The target is an NmrA-like domain-containing protein from Actinomycetes: MHVRPTAFLDNPLFTTLAARSVAEDGVLRLPFGDGRTSPVSAEDVARVVTAVLEDPEPHLGQVLELTGPRSQDMNGVAGEFSRALDPPVTYEDVPMEEWIERVLCPAGLPPHVEQHIVTMARLHRENRYDRATHTVELVTGRPAETVEEFVVRHAALYA

The starting design is a 63-residue minibinder: GKKIKFKVIIFKKEDSEIDIKIKLLKEKKNKNLPFDLDLLLDKLKKKLKKADTGKKVYIYFIK

Folding the sequences together gives this model.
């Protein structure tokens, strides 16, 4: 069987790389254009895998697609950041090449991590993450963690 | 009772999506895992974060 999560909220794309502009400017500065996304926490994915390992029979032969609880554009995501943080956060789209040069490369991440982050950013801009399932809730009995809840839990990253 | 082994393979595909393959292994080797679900959860979370950086991760469980 397979468990296939979407983009992780825990990824540097939504944490390390997003955190500086949020803390300094109150702006979520990412190259996602009008792309929609429903990122999922690593915690929720781990809960699903644990549930499968505890009781595998219902899941044998299946593919479980895991997302956050809703897909939304980046203005919606910034709204969740705003509810989790003070002062409010707005979204600012930037061209991909400008974001790579001014945000990604200066972060000094290992080259293979950088390549994955470029791919993830491009796919977000191409609207390739516009999907939402309720599989986390169906398997664990608890709704997937929202962007707002994740940001509250990791507020120090964005201060 | 009969023990069930699992092989968990976590890897990041070329499109940067994560695939977690869980394989049931029918082995009769008697090896107990800890009952502490919080330790299991924490271990999986750490391994998932490692796989998200592109590292392929193998985990073996006995239940």
């Amino acid at each position: 069987m397979h468990v296939r999560p979407t983009a992780f909220l825990d990824n540097p794309l939504f944490t390390t790389l997003a955190a500086r502009s949020v803390a300094e400017d109150g702006v979520l500065r990412l190259p996602f254009g009008d792309g929609r996304t429903s990122p999922v926490s690593a915690e929720d994915v781990a809960r699903v895998v644990t549930a499968v390992l505890e009781d595998p029979e219902p899941h044998l032969g299946q593919v479980l697609e895991l997302t956050g609880p809703r897909s939304q554009d980046m203005n919606g995501v910034a709204g969740e950041f705003s509810r989790a943080l003070d002062p409010p956060v707005t979204y600012e789209d930037v061209p991909m090449e400008e974001w790579i040069e001014r945000v990604l490369c200066p972060a000094g991440l290992p080259p293979h991590v950088e390549q994955h982050i470029v791919t993830m950013a491009r796919l977000h801009r191409e609207n390739r993450y516009d999907r939402a399932t309720h599989t986390v809730e169906l398997v664990t009995g608890r709704p997937a963690e929202t962007v707002e809840e994740f940001v509250v839990r990791h507020a120090a990253l964005y201060a | 009772g009969k023990k069930i082994k699992f092989k968990v393979i976590i890897f990041k595909k070329e499109d940067s999506e994560i695939d977690i393959k869980i394989k049931l292994l029918k082995e009769k080797k008697n090896k107990n895992l800890p009952f502490d679900l919080d330790l299991l959860l924490d271990k999986l979370k750490k391994k998932l974060k490692k796989a998200d950086t592109g590292k392929k991760v193998y985990i073996y469980f006995i239940k």

The site spans the target's first strand (M1 to P5), the loop after it, and helices around A42 to E54 and H112 to L123. The binder meets it mainly with its second strand and its helix. Structures here are predicted, and the binding verdicts are computed from them, not measured. Each step edits the parent, the best binder so far.

What does E14M/E17L do? The binder's E14, in a loop, grazes target T119, while E17, on the second strand, forms a salt bridge with target R131. The variant is a much poorer predicted binder, with no reliable placement. Leucine cannot keep the bridge, which may contribute.

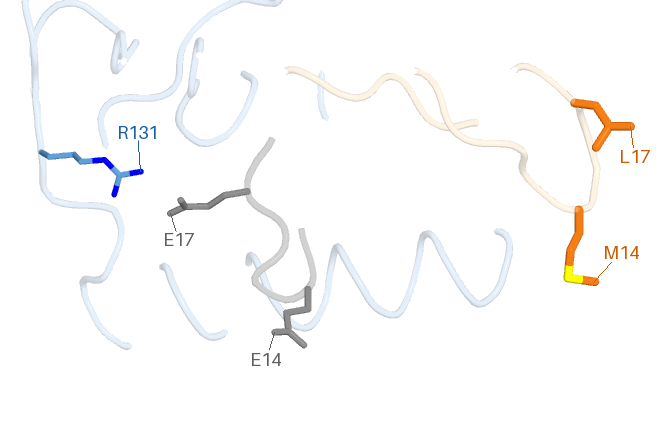
E14M/E17L on the parent's pose near target R131, with old side chains gray, new ones orange and target residues blue. Here and below, any dashes link polar atoms that lie close in one sampled model; the text goes by what most predictions agree on, which may be fewer bonds.

How about L44I/T53L, in the binder's helix? L44 rests against target A46, V49 and T50, and T53 touches target V113 and hydrogen-bonds to H112 through the backbone. The predicted effect is strongly negative, and the binding mode becomes uncertain. Isoleucine branches close to the backbone and may suit this helix less well, though neither edit is isolated.

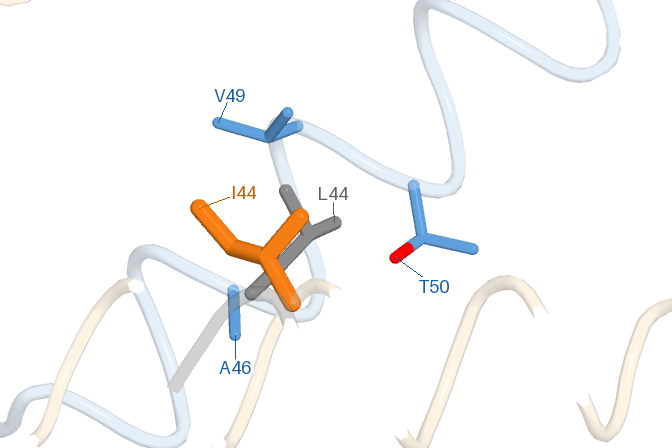
L44I beside target A46, V49 and T50.

Can that helix take L40E/L44E? L40 touches target T50, beside L44's patch. The pair is expected to hurt badly, and no dependable pose emerges. Burying two charges against a largely nonpolar surface is probably costly.

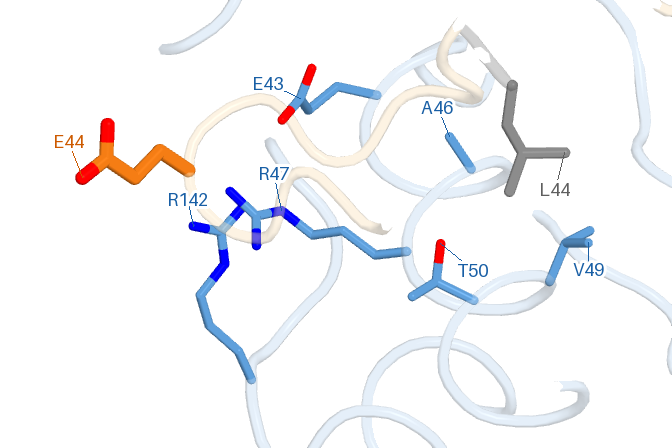
L44E on the parent's pose, near target A46, V49 and T50.

What happens with F6S/K63V, on the binder's first and third strands? F6 covers target L53 and P56, and K63 hydrogen-bonds to the backbone of target E54. This is predicted to impair binding severely, leaving the pose unresolved. Serine offers little nonpolar surface and valine has no side-chain donor, so either loss could matter.

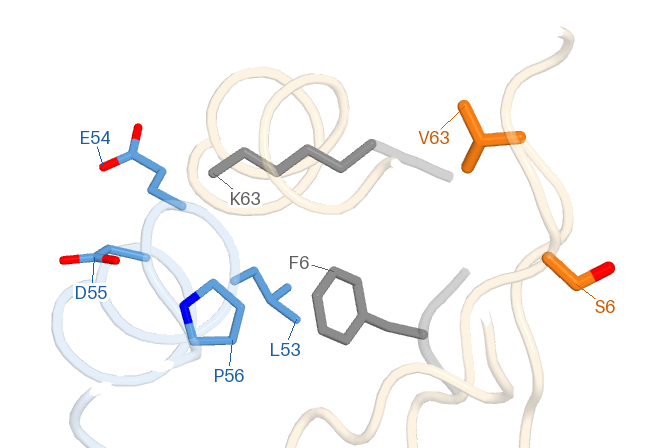
F6S/K63V on the parent's pose, near target L53, E54 and P56.

And D19E/L41E? On the second strand, D19 hydrogen-bonds to target H2 and pairs with R4's charge. The helix's L41 lies against target A46 and R47. The result is a far poorer predicted binder. E19 keeps both links, but E41 leaves A46 and sits near the target's acidic E43. Binder L44 loses target T50, although binder D52 gains hydrogen bonds to target H116. Repulsion at position 41 is the likelier culprit.

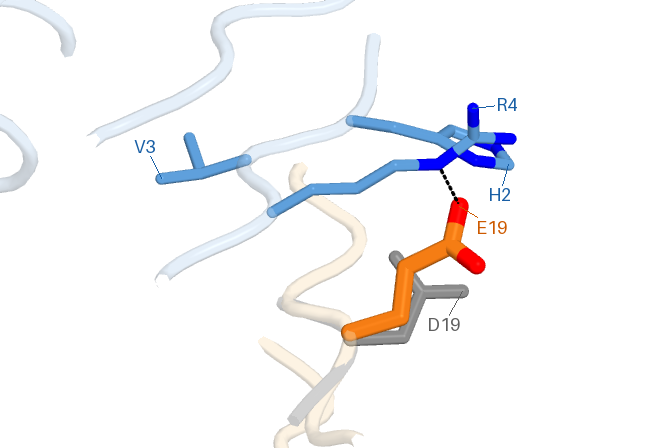
D19E beside target H2, V3 and R4.

How does I22S/L41E fare? L41 again starts against target A46 and R47, while strand residue I22 pairs backbones with target M1 and contacts M1 and V52. The predicted effect is heavily negative, without a trustworthy pose. Both edits remove nonpolar bulk, and position 41 may again meet repulsion.

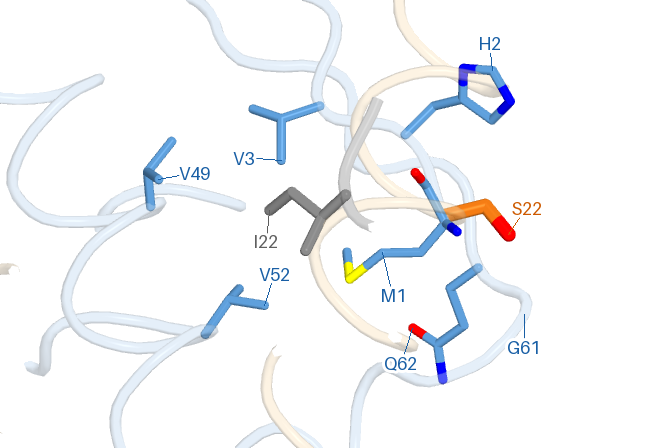
I22S on the parent's pose, near target M1, V3 and V52.

What about the strand edits V8N/I18L? V8 only brushes target L53, and I18 nestles against target P5 and F8. They are expected to hurt greatly, and the binder finds no clear seat. Both remove a beta-branched side chain, a shape that strands favor, so the binder's sheet may suffer.

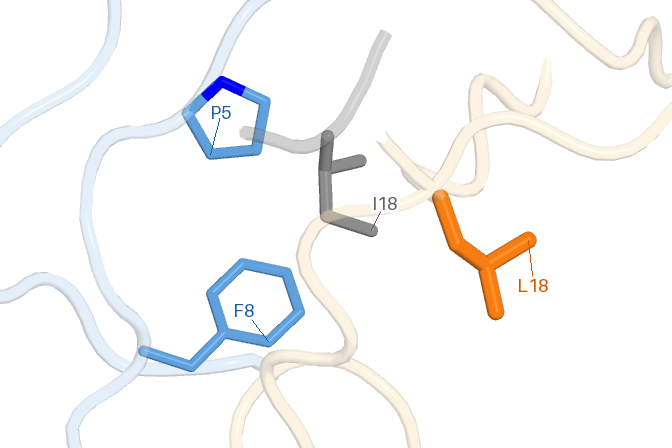
I18L on the parent's pose, beside target P5 and F8.

What follows from K13F/K21Q, also on the strands? K13 sits near the similarly charged target R4, and K21 leans on target H2. The variant is predicted to bind much more poorly. F13 makes no lasting contact, Q21 still touches H2, and binder T53 loses its backbone bond to target H112. These small shifts do not readily explain the size of the drop.

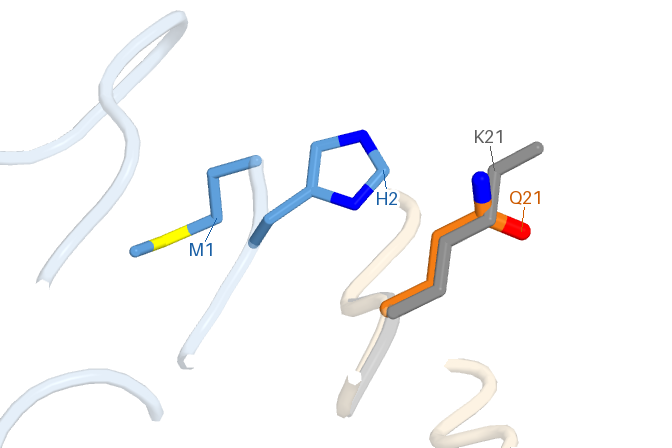
K21Q beside target M1 and H2.

Where does I18V/D19E lead? I18 contacts target P5 and F8, and D19 engages target H2 and R4. This is a better predicted binder and becomes the parent. V18 keeps both contacts and its beta branch. E19 keeps the hydrogen bond and salt bridge, and now lies along R4 rather than H2. Its longer reach may suit the arginine, but the credit belongs to the pair.

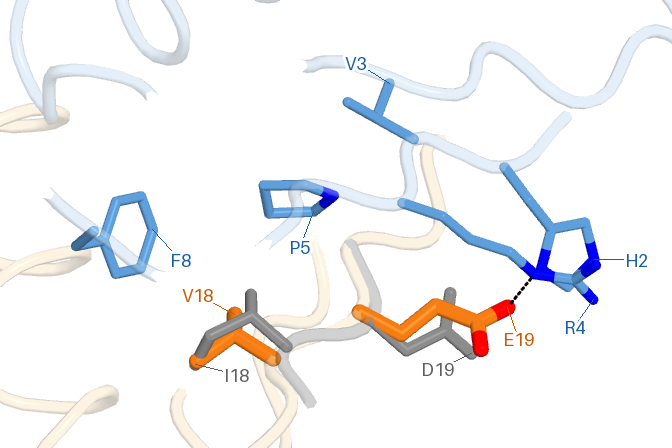
I18V/D19E beside target H2, R4, P5 and F8.

What does this parent make of K21I/L44I? K21 touches target H2, and L44 touches target A46 and V49. The edits are predicted to impair binding sharply, and the placement is uncertain. L44I has now appeared in two large drops, suggesting that leucine's shape matters here.

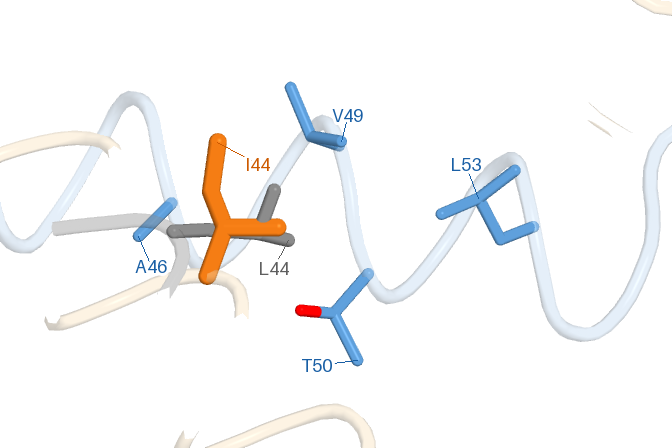
L44I beside target A46, V49, T50 and L53.

How does D52Y/K55R turn out? The helix's D52 contacts target F8 and hydrogen-bonds to N11, whereas loop residue K55 has no regular partner. The predicted effect is very negative, with no settled pose. A bulky tyrosine may crowd the spot and forfeit that bond.

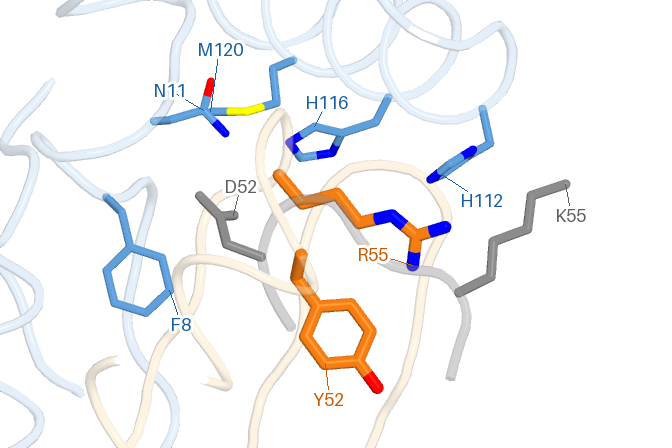
D52Y/K55R on the parent's pose, near target F8, N11 and H116.

What comes of K12L/K43L? K12, on the first strand, just reaches target H116, and the helix's K43 has no persistent target contact. This is a far poorer predicted binder that cannot be placed reliably. The contacts offer little explanation, though extra exposed leucines might favor competing arrangements.

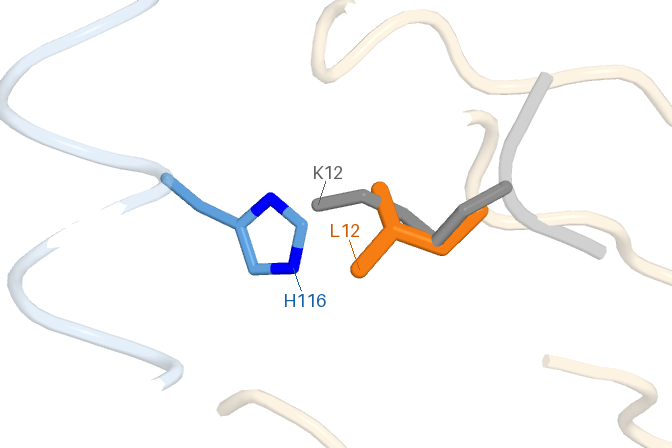
K12L near target H116.

And K12L/K21I? These lysines lie by target H116 and H2, respectively. The pair is expected to hurt. The binder adopts a different pose, with L12 on target F8 and I21 against target F8, A42 and V45. The new nonpolar side chains may draw it into a less favorable arrangement.

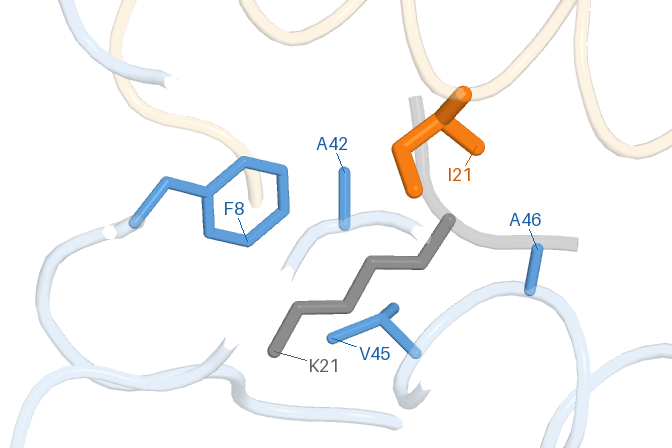
K21I with the parent laid onto the variant's pose, near target F8, A42 and V45.

What is the effect of D15L/I20Y? Loop residue D15 skims target T119. Strand residue I20 pairs backbones with target V3 and fits against V3, P5 and V49. The change is predicted to impair binding greatly, and no pose is convincing. Tyrosine may be too large for isoleucine's niche.

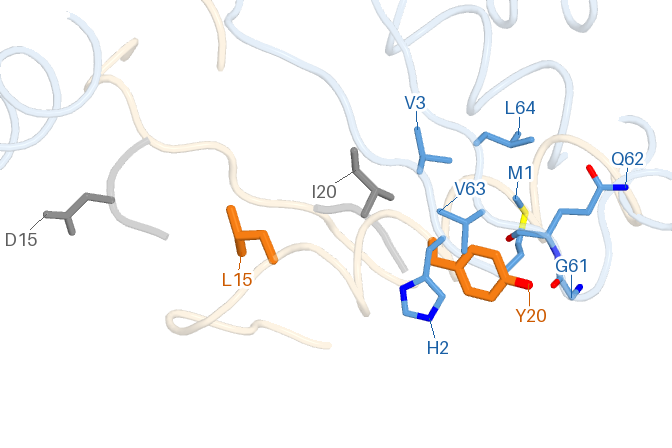
D15L/I20Y on the parent's pose, near target M1, H2 and V3.

How about E19K/I20T? E19 holds target H2 and R4, next to I20's niche. The predicted effect is steeply negative, with the pose in doubt. Lysine would face a positive arginine, and threonine would fill the niche with less nonpolar surface.

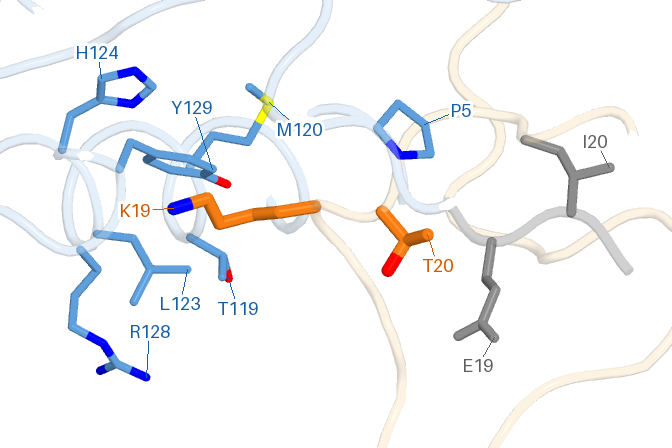
E19K/I20T on the parent's pose, with target P5, M120 and L123.

What happens with I20R/D52E? I20 sits among target V3, P5 and V49, and D52 bonds to target N11. The variant is a much poorer predicted binder, lacking a clear pose. Arginine would bring charge into a nonpolar niche, and glutamate may overreach N11. The substitutions tried at position 20 suggest that both size and polarity matter.

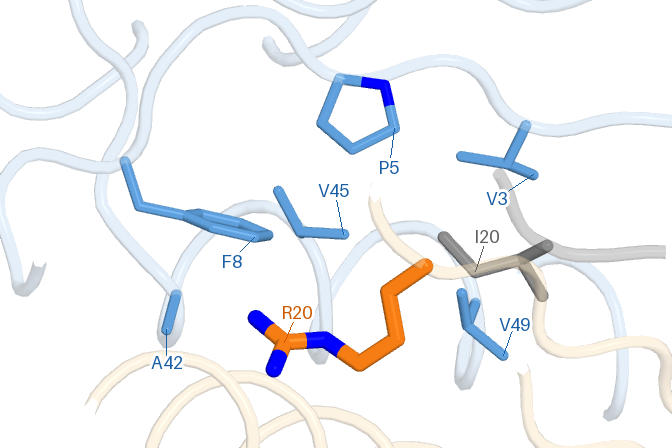
I20R on the parent's pose, near target V3, P5 and V49.

What does L33K/T53L do? Loop residue L33 has no stable target contact, while T53 has its backbone bond to target H112. The pair is predicted to improve binding and is kept. K33 stays clear of the target. Binder L53 retains the bond and contacts target P12 and V113. Leucine plausibly suits both the helix and that nonpolar patch, though K33 may contribute. This also points toward L44I as the trouble in the earlier L44I/T53L pair.

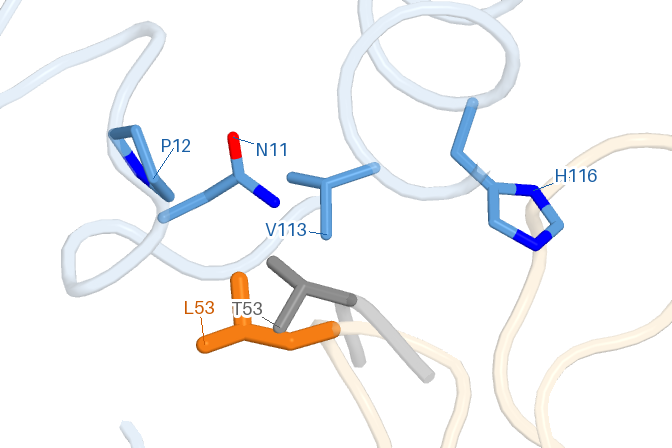
T53L beside target N11, P12, V113 and H116.

The best design carries I18V/D19E/L33K/T53L and is a far better predicted binder than the start, with a confidently modelled interface: GKKIKFKVIIFKKEDSEVEIKIKLLKEKKNKNKPFDLDLLLDKLKKKLKKADLGKKVYIYFIK

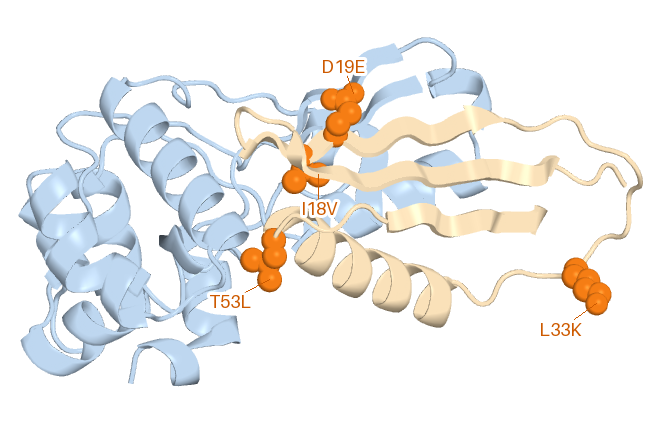
The final complex, with the target pale blue, the binder pale orange and the changed side chains as orange spheres.

What does this target want? The predictions favor a binder strand that pairs with the target's first strand, with beta-branched nonpolar residues at binder positions 18, 20 and 22. An acid at 19 serves target H2 and R4. Along the binder's helix, they favor leucines at 40, 41 and 44, which with L48 cover the target's V45 to T50 surface, and another at 53 for target P12 and V113. At the edges, they favor keeping binder D52 for target N11, F6 for target L53 and P56, and K63 for target E54.

The predictions argue against acids on the helix's nonpolar face, isoleucine at 44, bulky or polar residues at 20, and nonpolar replacements for the binder's lysines at 12, 13 and 21. Because every step changed two residues, these preferences remain inferences.